# Fitting a minibinder to a DinB-like protein

A site that mixes oily and charged side chains poses a chemical problem: a binder must cover the nonpolar surface without leaving polar groups buried and unpaired. Here the target was a DinB-like domain-containing protein from Bacteroidota, and the binder was a helical miniprotein of 67 residues. All structures and binding effects described here were computed, not measured.

Target sequence: MDTHEIQTALEKSIEYYKKSLFEYSSEQFVTKPNEQEWSIGQMYEHICMSALYFFFKRANYCLEQRNGQIGGDKNIYGEKQFKYNSFPPTQLKIPEALKGPEPVAKAQEDYLVLLDQIMIQGKILAERIPADRGEYKCIQPAFGWLNAHEWFWLNEQHFRHHLLQKARIDSFLINVNN

Starting binder: SEEELVKRILKKLRRKLKEVKKLHKEGKISDEEFEKRSSKIIDLIESVKITVRIGLIPYIKFVAKLV

The two are predicted to dock like this:
Amino acid sequence: MDTHEIQTALEKSIEYYKKSLFEYSSEQFVTKPNEQEWSIGQMYEHICMSALYFFFKRANYCLEQRNGQIGGDKNIYGEKQFKYNSFPPTQLKIPEALKGPEPVAKAQEDYLVLLDQIMIQGKILAERIPADRGEYKCIQPAFGWLNAHEWFWLNEQHFRHHLLQKARIDSFLINVNN
Amino acid sequence: SEEELVKRILKKLRRKLKEVKKLHKEGKISDEEFEKRSSKIIDLIESVKITVRIGLIPYIKFVAKLV
């Protein structure tokens, strides 16, 4: 997919997350299904911060030729990630010893602003990345060396991935009301 | 074991960062070289942490080969 097709797919996910945002009460937004799972607000925090400060940050590093290198290959997992263009549907449980602080949700309305910021930054990247030769890469610890285009697409894949988690949380919130 | 691997990677990266800070404090590298080296190490530490949070822990083995 070219960057404009990736951006169109990302904007579809963004619009869905924005529309759904208005459907949560303040209480629902911060309610955890259990101690081991995030609230919907924590999920919004995770996808928004990952987009701005991980995926897009690394895409920009590639364009700026910062903190990476010319060349390098994806490993076998990186090749599979971009063969299927989707994160694995089953996530491994994070071991208790490796858990960092959980995401801390902001006020619900802040995510409308952050999702709009992601949309704008995504449009800018979609215009800039096609001129990049893809030779400068930043390491992704699980996938190997990725260029700007791959970092940009990984964010869209990550947004789609969390739709499964959203569906599970939404189902929990409906059942609690019944 | 994968948990222990991630801990070893982070410990090694933090040690490398301390070494770069020491070289800078001793005047052995410039401010520019310090910023370049430290920024790269900090970025890699952040990348490992986020990769763990995303649930890709089994795949992190390849970073250990680079450090």

In the starting model, the binder's first helix lay against target Pro95, Ala97 and Leu98. Its second helix ran from target Asn67 and Arg58 toward Phe54 and His158, while the following loop and third helix met target Tyr77 and the stretch from Ile139 to Phe143. Each mutant was built from the best design so far and compared with it.

## Lys36Val + Val63Pro

Binder Lys36 grazed target Asn67, and Val63, in the third helix, rested on target Pro141. Predicted affinity was essentially unchanged. Pro63 had no lasting contact, but binder residues 60 to 62 now met target Pro141, perhaps compensating. Neither change was kept.

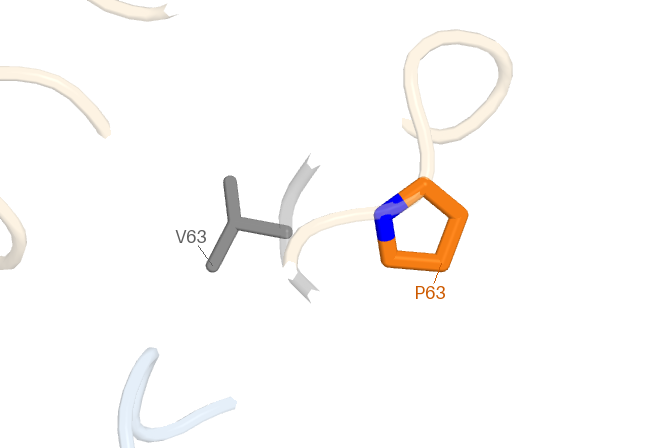
Val63Pro, with the old binder laid onto the new pose, the old side chain gray and the new one orange; target residues, blue in these close-ups, are too distant to be drawn. These views use one predicted model apiece and draw its polar contacts as dashes; the text goes by what most predictions agree on, which may be fewer bonds.

## Thr51Pro

Binder Thr51, in the second helix, hydrogen-bonded to target Gln140 and touched Pro141 and Ala142. The mutant scored far below the starting design and could not be placed reliably on the target. Proline lacks both a hydroxyl and a backbone NH, so it probably cost the hydrogen bond and distorted the helix.

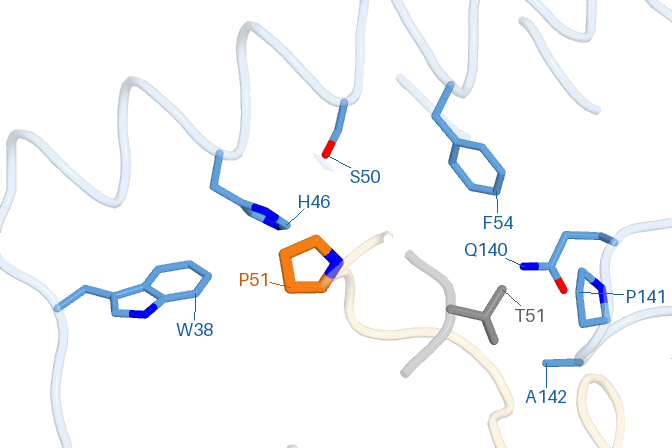
Thr51Pro laid onto the earlier design's pose, near target Phe54, Gln140, Pro141 and Ala142.

## Glu46Gln + Val52Ile

In the second helix, binder Glu46 formed a salt bridge with target Lys57, while Val52 brushed target Ile94 and Leu98. The pair made no appreciable difference to predicted affinity and was dropped. Gln46 lost the bridge, but binder Asp43 switched from target Arg58 to Lys57, suggesting that these charges could trade partners.

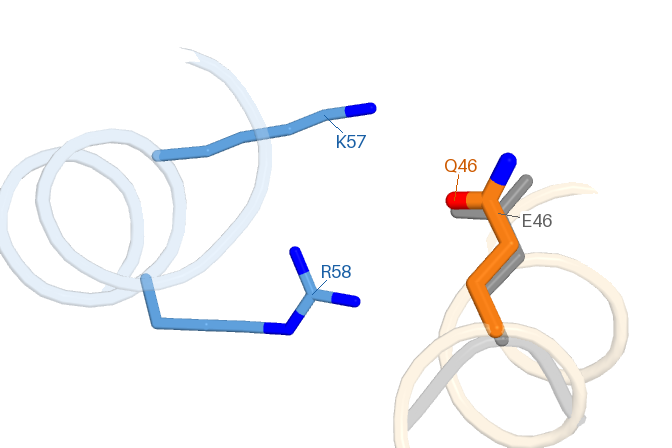
Glu46Gln beside target Lys57 and Arg58.

## Glu3Lys + Glu46Ser

Binder Glu3, in the first helix, lay on target Pro95 and Leu98, and Glu46 paired with target Lys57. Predicted affinity decreased. Lys3 retained only Leu98, and Ser46 merely skimmed target Arg58. This time Asp43 did not take over the salt bridge, a possible cause, though the two changes were not separated.

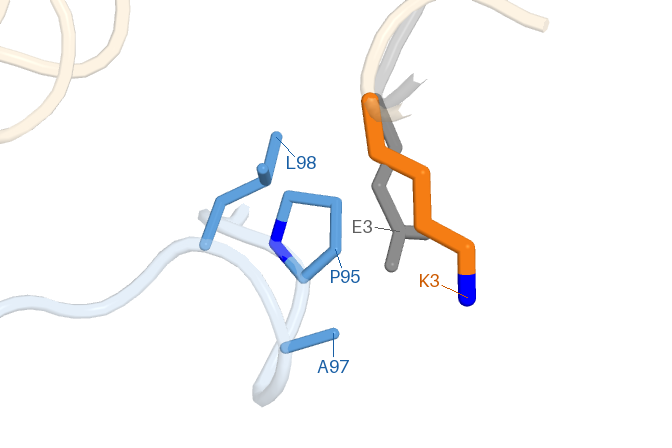
Glu3Lys near target Pro95, Ala97 and Leu98.

## Ile57Leu

Binder Ile57, in the loop, contacted target Ile94 and Pro95. The mutant scored level with the starting design and was set aside. Leu57 shifted to target Pro95 and Leu98, apparently exchanging one nonpolar contact for another.

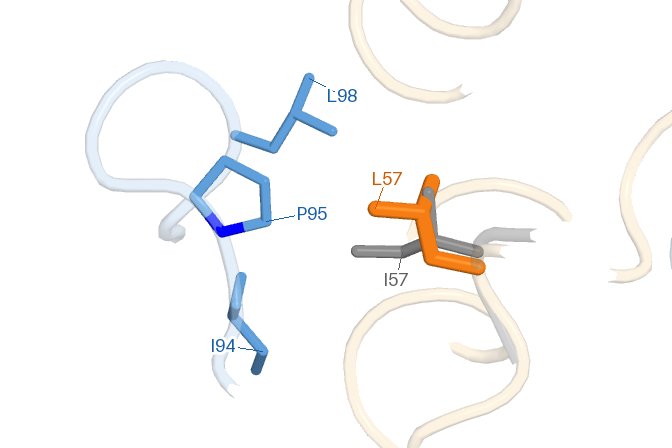
Ile57Leu beside target Ile94, Pro95 and Leu98.

## Lys40Ala + Leu44Glu

On the second helix, binder Lys40 leaned on target Asn67, and Leu44 just reached target Ile139. These changes were expected to reduce affinity sharply. Ala40 hardly met Asn67, and Glu44 found no stable partner. A charge in place of leucine may have disturbed nonpolar packing, but the contacts did not explain so large a loss.

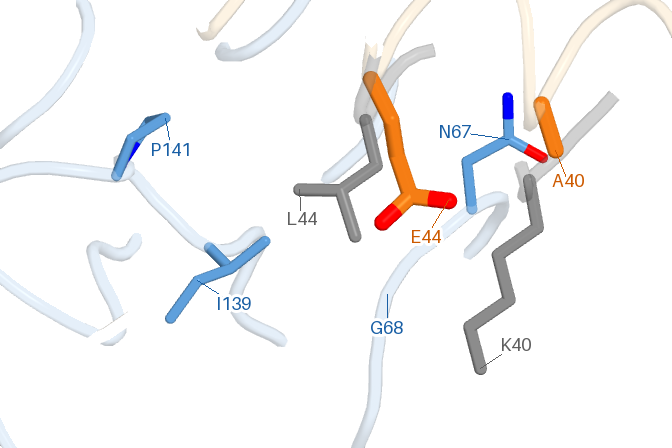
Lys40Ala + Leu44Glu with target Asn67, Gly68, Ile139 and Pro141.

## Glu3Arg + Val52Ile

Binder Glu3 touched target Pro95 and Leu98, while Val52 lay at the fringe of target Ile94 and Leu98. Predicted affinity held steady, and the starting design stayed. Arg3 kept Leu98, and Ile52 remained peripheral. A positive charge at position 3 thus seemed tolerable, making Glu46Ser the likelier cause of the loss with Glu3Lys + Glu46Ser.

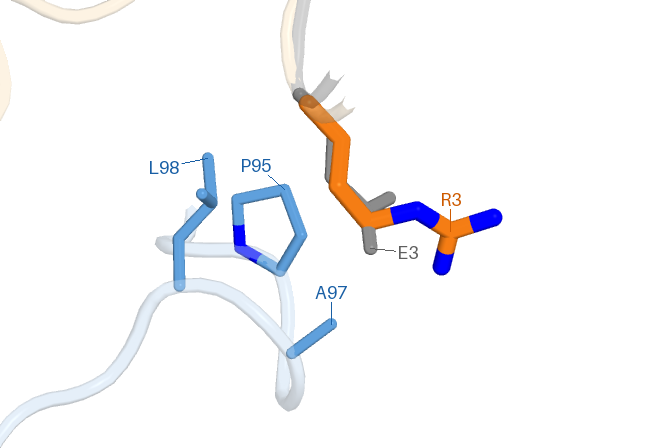
Glu3Arg near target Pro95, Ala97 and Leu98.

## Lys36Asn + Tyr59His

Binder Lys36 made glancing contact with target Asn67, and loop residue Tyr59 sat against target Tyr77 and Ala142. This mutant scored on a par with the starting design and was not adopted. His59 preserved those contacts and added hydrogen bonds to the backbone of target Pro141 and Ala142. Binder Asp43 lost its salt bridge to target Arg58, possibly offsetting them.

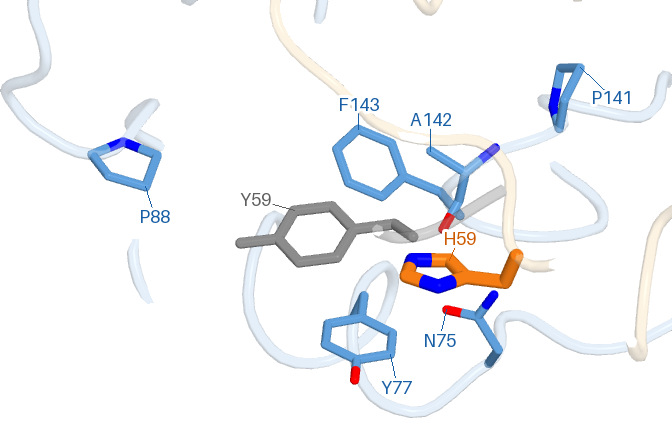
Tyr59His among target Tyr77, Pro141 and Ala142.

## Ile50Phe

Binder Ile50, in the second helix, touched target Phe54. Predicted affinity increased, making this the best design so far. Phe50 spread across target Ser50, Tyr53 and Phe54, and binder Ile54 gained contact with target Phe55. The broad ring probably covered this aromatic patch more fully than isoleucine could.

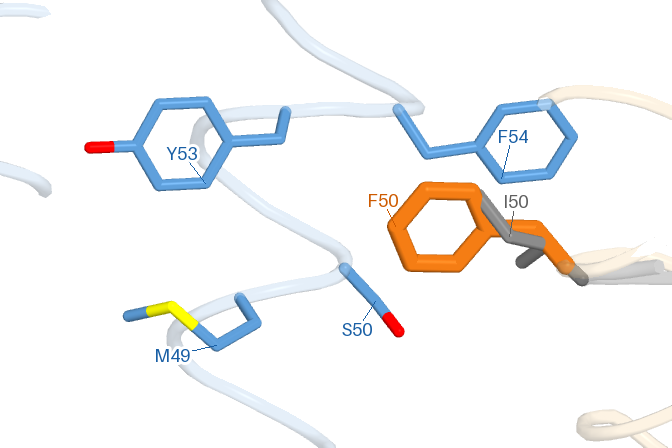
Ile50Phe against target Met49, Ser50, Tyr53 and Phe54.

## Phe62Asp + Val63Phe

In the third helix, binder Phe62 now only grazed target Asn75, while Val63 rested on target Pro141. The mutant scored above the Ile50Phe design, and both changes were carried forward. Asp62 stayed marginal, whereas Phe63 reached target Ile139 as well as Pro141. The wider nonpolar contact was a plausible cause, although neither change was tested alone. The gain came despite binder Arg53 loosening from target Trp38, His46 and Pro101.

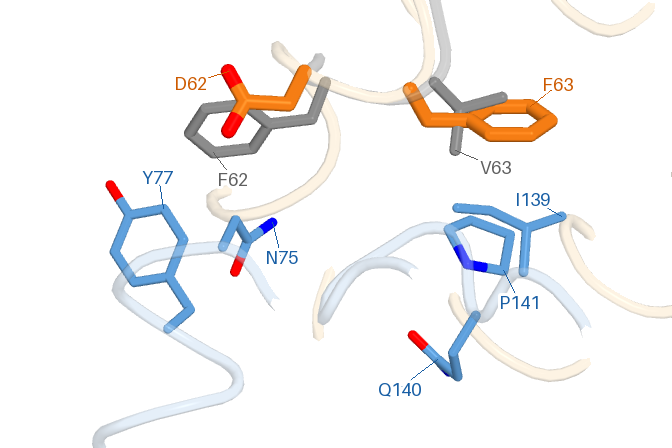
Phe62Asp + Val63Phe with target Asn75, Tyr77, Ile139 and Pro141.

## Val48Tyr + Phe50Ile

Binder Val48 contacted target Pro141, and Phe50 covered target Ser50, Tyr53 and Phe54. Together the changes were expected to reduce affinity. Ile50 held only Phe54, while Tyr48 found no new partner and binder Phe63 lost target Pro141. The result fitted the earlier benefit of Phe50, though crowding by tyrosine may have contributed.

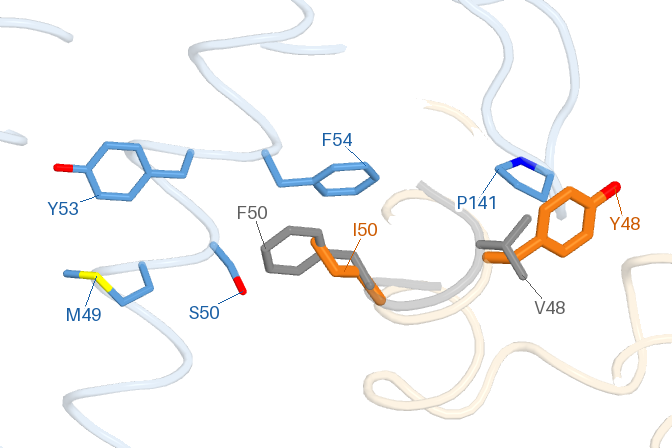
Val48Tyr + Phe50Ile with target Ser50, Tyr53, Phe54 and Pro141.

## Thr51Ile + Phe63Ile

Binder Thr51 hydrogen-bonded to target Gln140, and Phe63 spanned target Ile139 and Pro141. Predicted affinity decreased steeply. Ile51 still fitted against target Gln140, Pro141 and Ala142 but could not form the bond, and Ile63 lost Ile139. Binder Ser47 also lost its hydrogen bond to target Arg58. Alongside Thr51Pro, this suggested that the threonine hydroxyl mattered, without ruling out a cost from Phe63Ile.

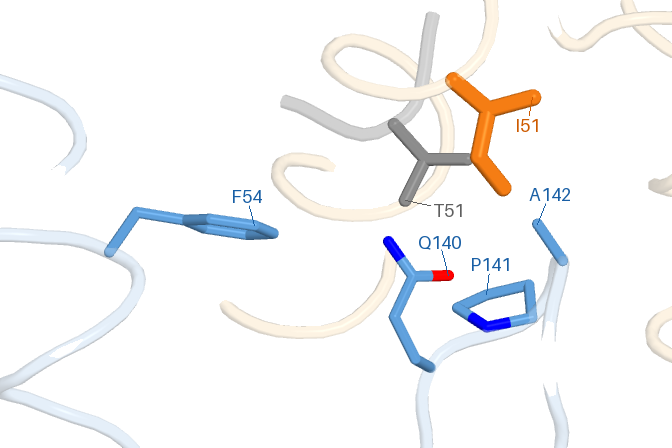
Thr51Ile beside target Phe54, Gln140, Pro141 and Ala142.

## Lys36Glu + Arg53Gln

Binder Lys36 skimmed target Asn67, and Arg53 only brushed target Trp38, His46 and Ile94. There was little change in predicted affinity, so neither change was retained. Gln53 settled against Trp38 and hydrogen-bonded to His46, but these contacts apparently added little. Glu36 remained at the edge.

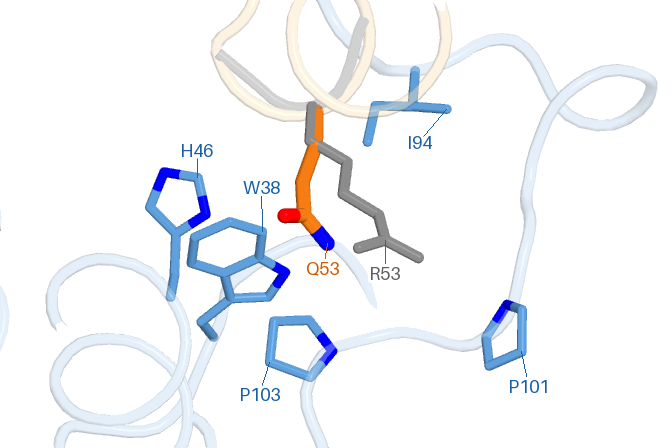
Arg53Gln near target Trp38, His46 and Ile94.

## Ile57Leu on the updated binder

Binder Ile57 now lay against target Pro95 and Leu98. The mutant scored alongside the best design so far and did not replace it. Leu57 kept the same partners, suggesting that side-chain branching mattered little here.

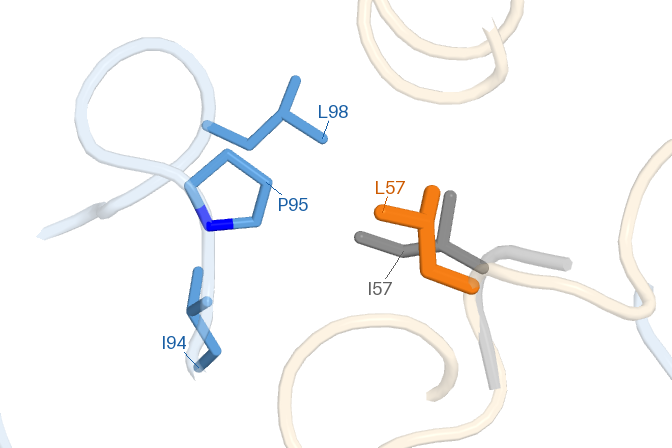
Ile57Leu with target Ile94, Pro95 and Leu98.

## Leu56Phe + Pro58Leu

In the binder's loop, Leu56 nestled against target Phe87, Ala142 and Phe143, and Pro58 touched target Leu92. The pair scored below the best design so far. Phe56 added target Pro88, but Leu58 left Leu92, and binder Phe50 lost target Tyr53. Extra bulk or the loss of proline's rigidity may have shifted the binder.

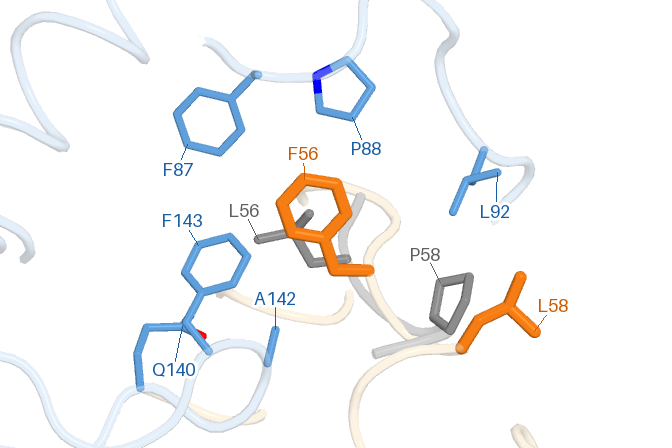
Leu56Phe + Pro58Leu among target Phe87, Pro88, Leu92 and Phe143.

## Ile54Leu + Ile57Ala

Binder Ile54, at the end of the second helix, contacted target Phe54, Phe55, Phe87 and His158, while Ile57 met target Pro95 and Leu98. This combination was expected to enhance affinity and became the best design so far. Leu54 kept the same partners, and Ala57 scarcely reached Leu98, so the contacts did not explain the gain. Leucine may have suited the helix or pocket better, or alanine may have eased crowding.

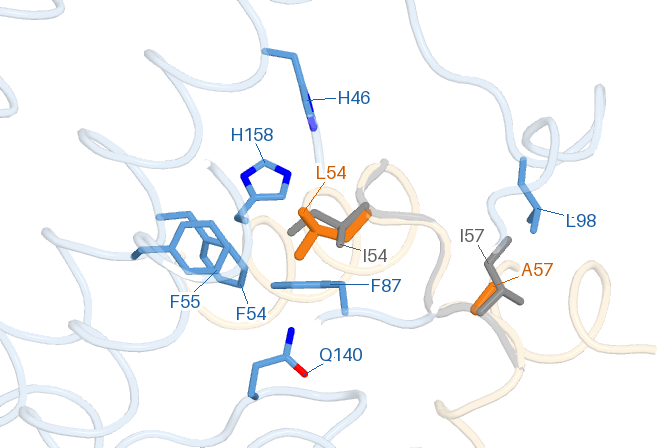
Ile54Leu + Ile57Ala with target Phe54, Phe55, Phe87, Leu98 and His158.

## Ser39Gln + Leu66Tyr

Binder Ser39 hydrogen-bonded to target Asn67, and Leu66, near the C-terminus, grazed target Ile139. Predicted affinity hardly moved, and the pair was not kept. Tyr66 lay against target Ile139 and Trp145, while Gln39 lost the hydrogen bond, so gain and loss may have cancelled.

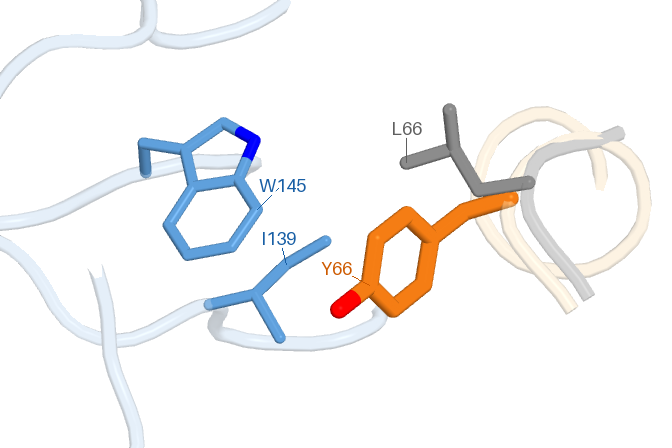
Leu66Tyr beside target Ile139 and Trp145.

## The resulting design

The best design overall carried Ile50Phe + Ile54Leu + Ile57Ala + Phe62Asp + Val63Phe. It scored far above the starting design, and its interface was modelled with confidence.

Final binder: SEEELVKRILKKLRRKLKEVKKLHKEGKISDEEFEKRSSKIIDLIESVKFTVRLGLAPYIKDFAKLV

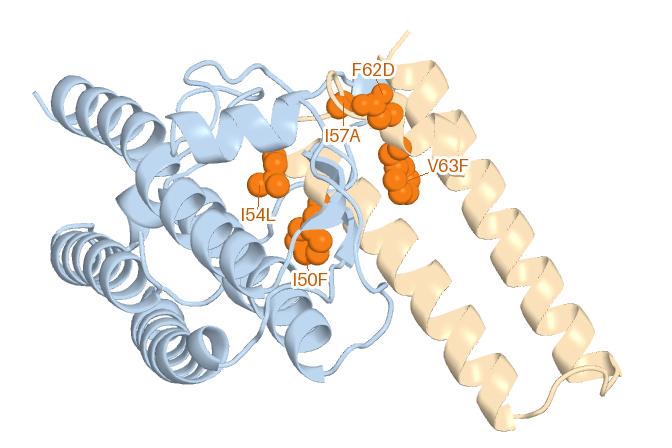
The final complex, with the target pale blue, the binder pale orange and side chains that differ from the start as orange spheres.

## What this target wants from a binder

The predictions favored a largely nonpolar interface with a well-placed hydroxyl. The clearest preference was for an aromatic ring at binder position 50, over target Ser50, Tyr53 and Phe54. Binder Thr51 appeared to be the polar anchor, bonding to target Gln140.

On evidence from paired changes, the predictions also favored leucine at binder position 54, among target Phe54, Phe55, Phe87 and His158, with a small residue at 57. They likewise favored phenylalanine at binder position 63, over target Ile139 and Pro141, with aspartate at 62. Binder Leu56 and Tyr59 covered target Pro88 and Ala142, while Ser39, Asp43 and Ser47 supplied hydrogen bonds to target Asn67 and Arg58. Binder positions 3, 36 and 53 seemed more permissive.

The predictions argued most strongly against replacing binder Thr51 and against Lys40Ala + Leu44Glu. They also disfavored Leu56Phe + Pro58Leu, Glu3Lys + Glu46Ser and Val48Tyr + Phe50Ile. Additional contacts at the rim were not enough, by themselves, to raise predicted affinity.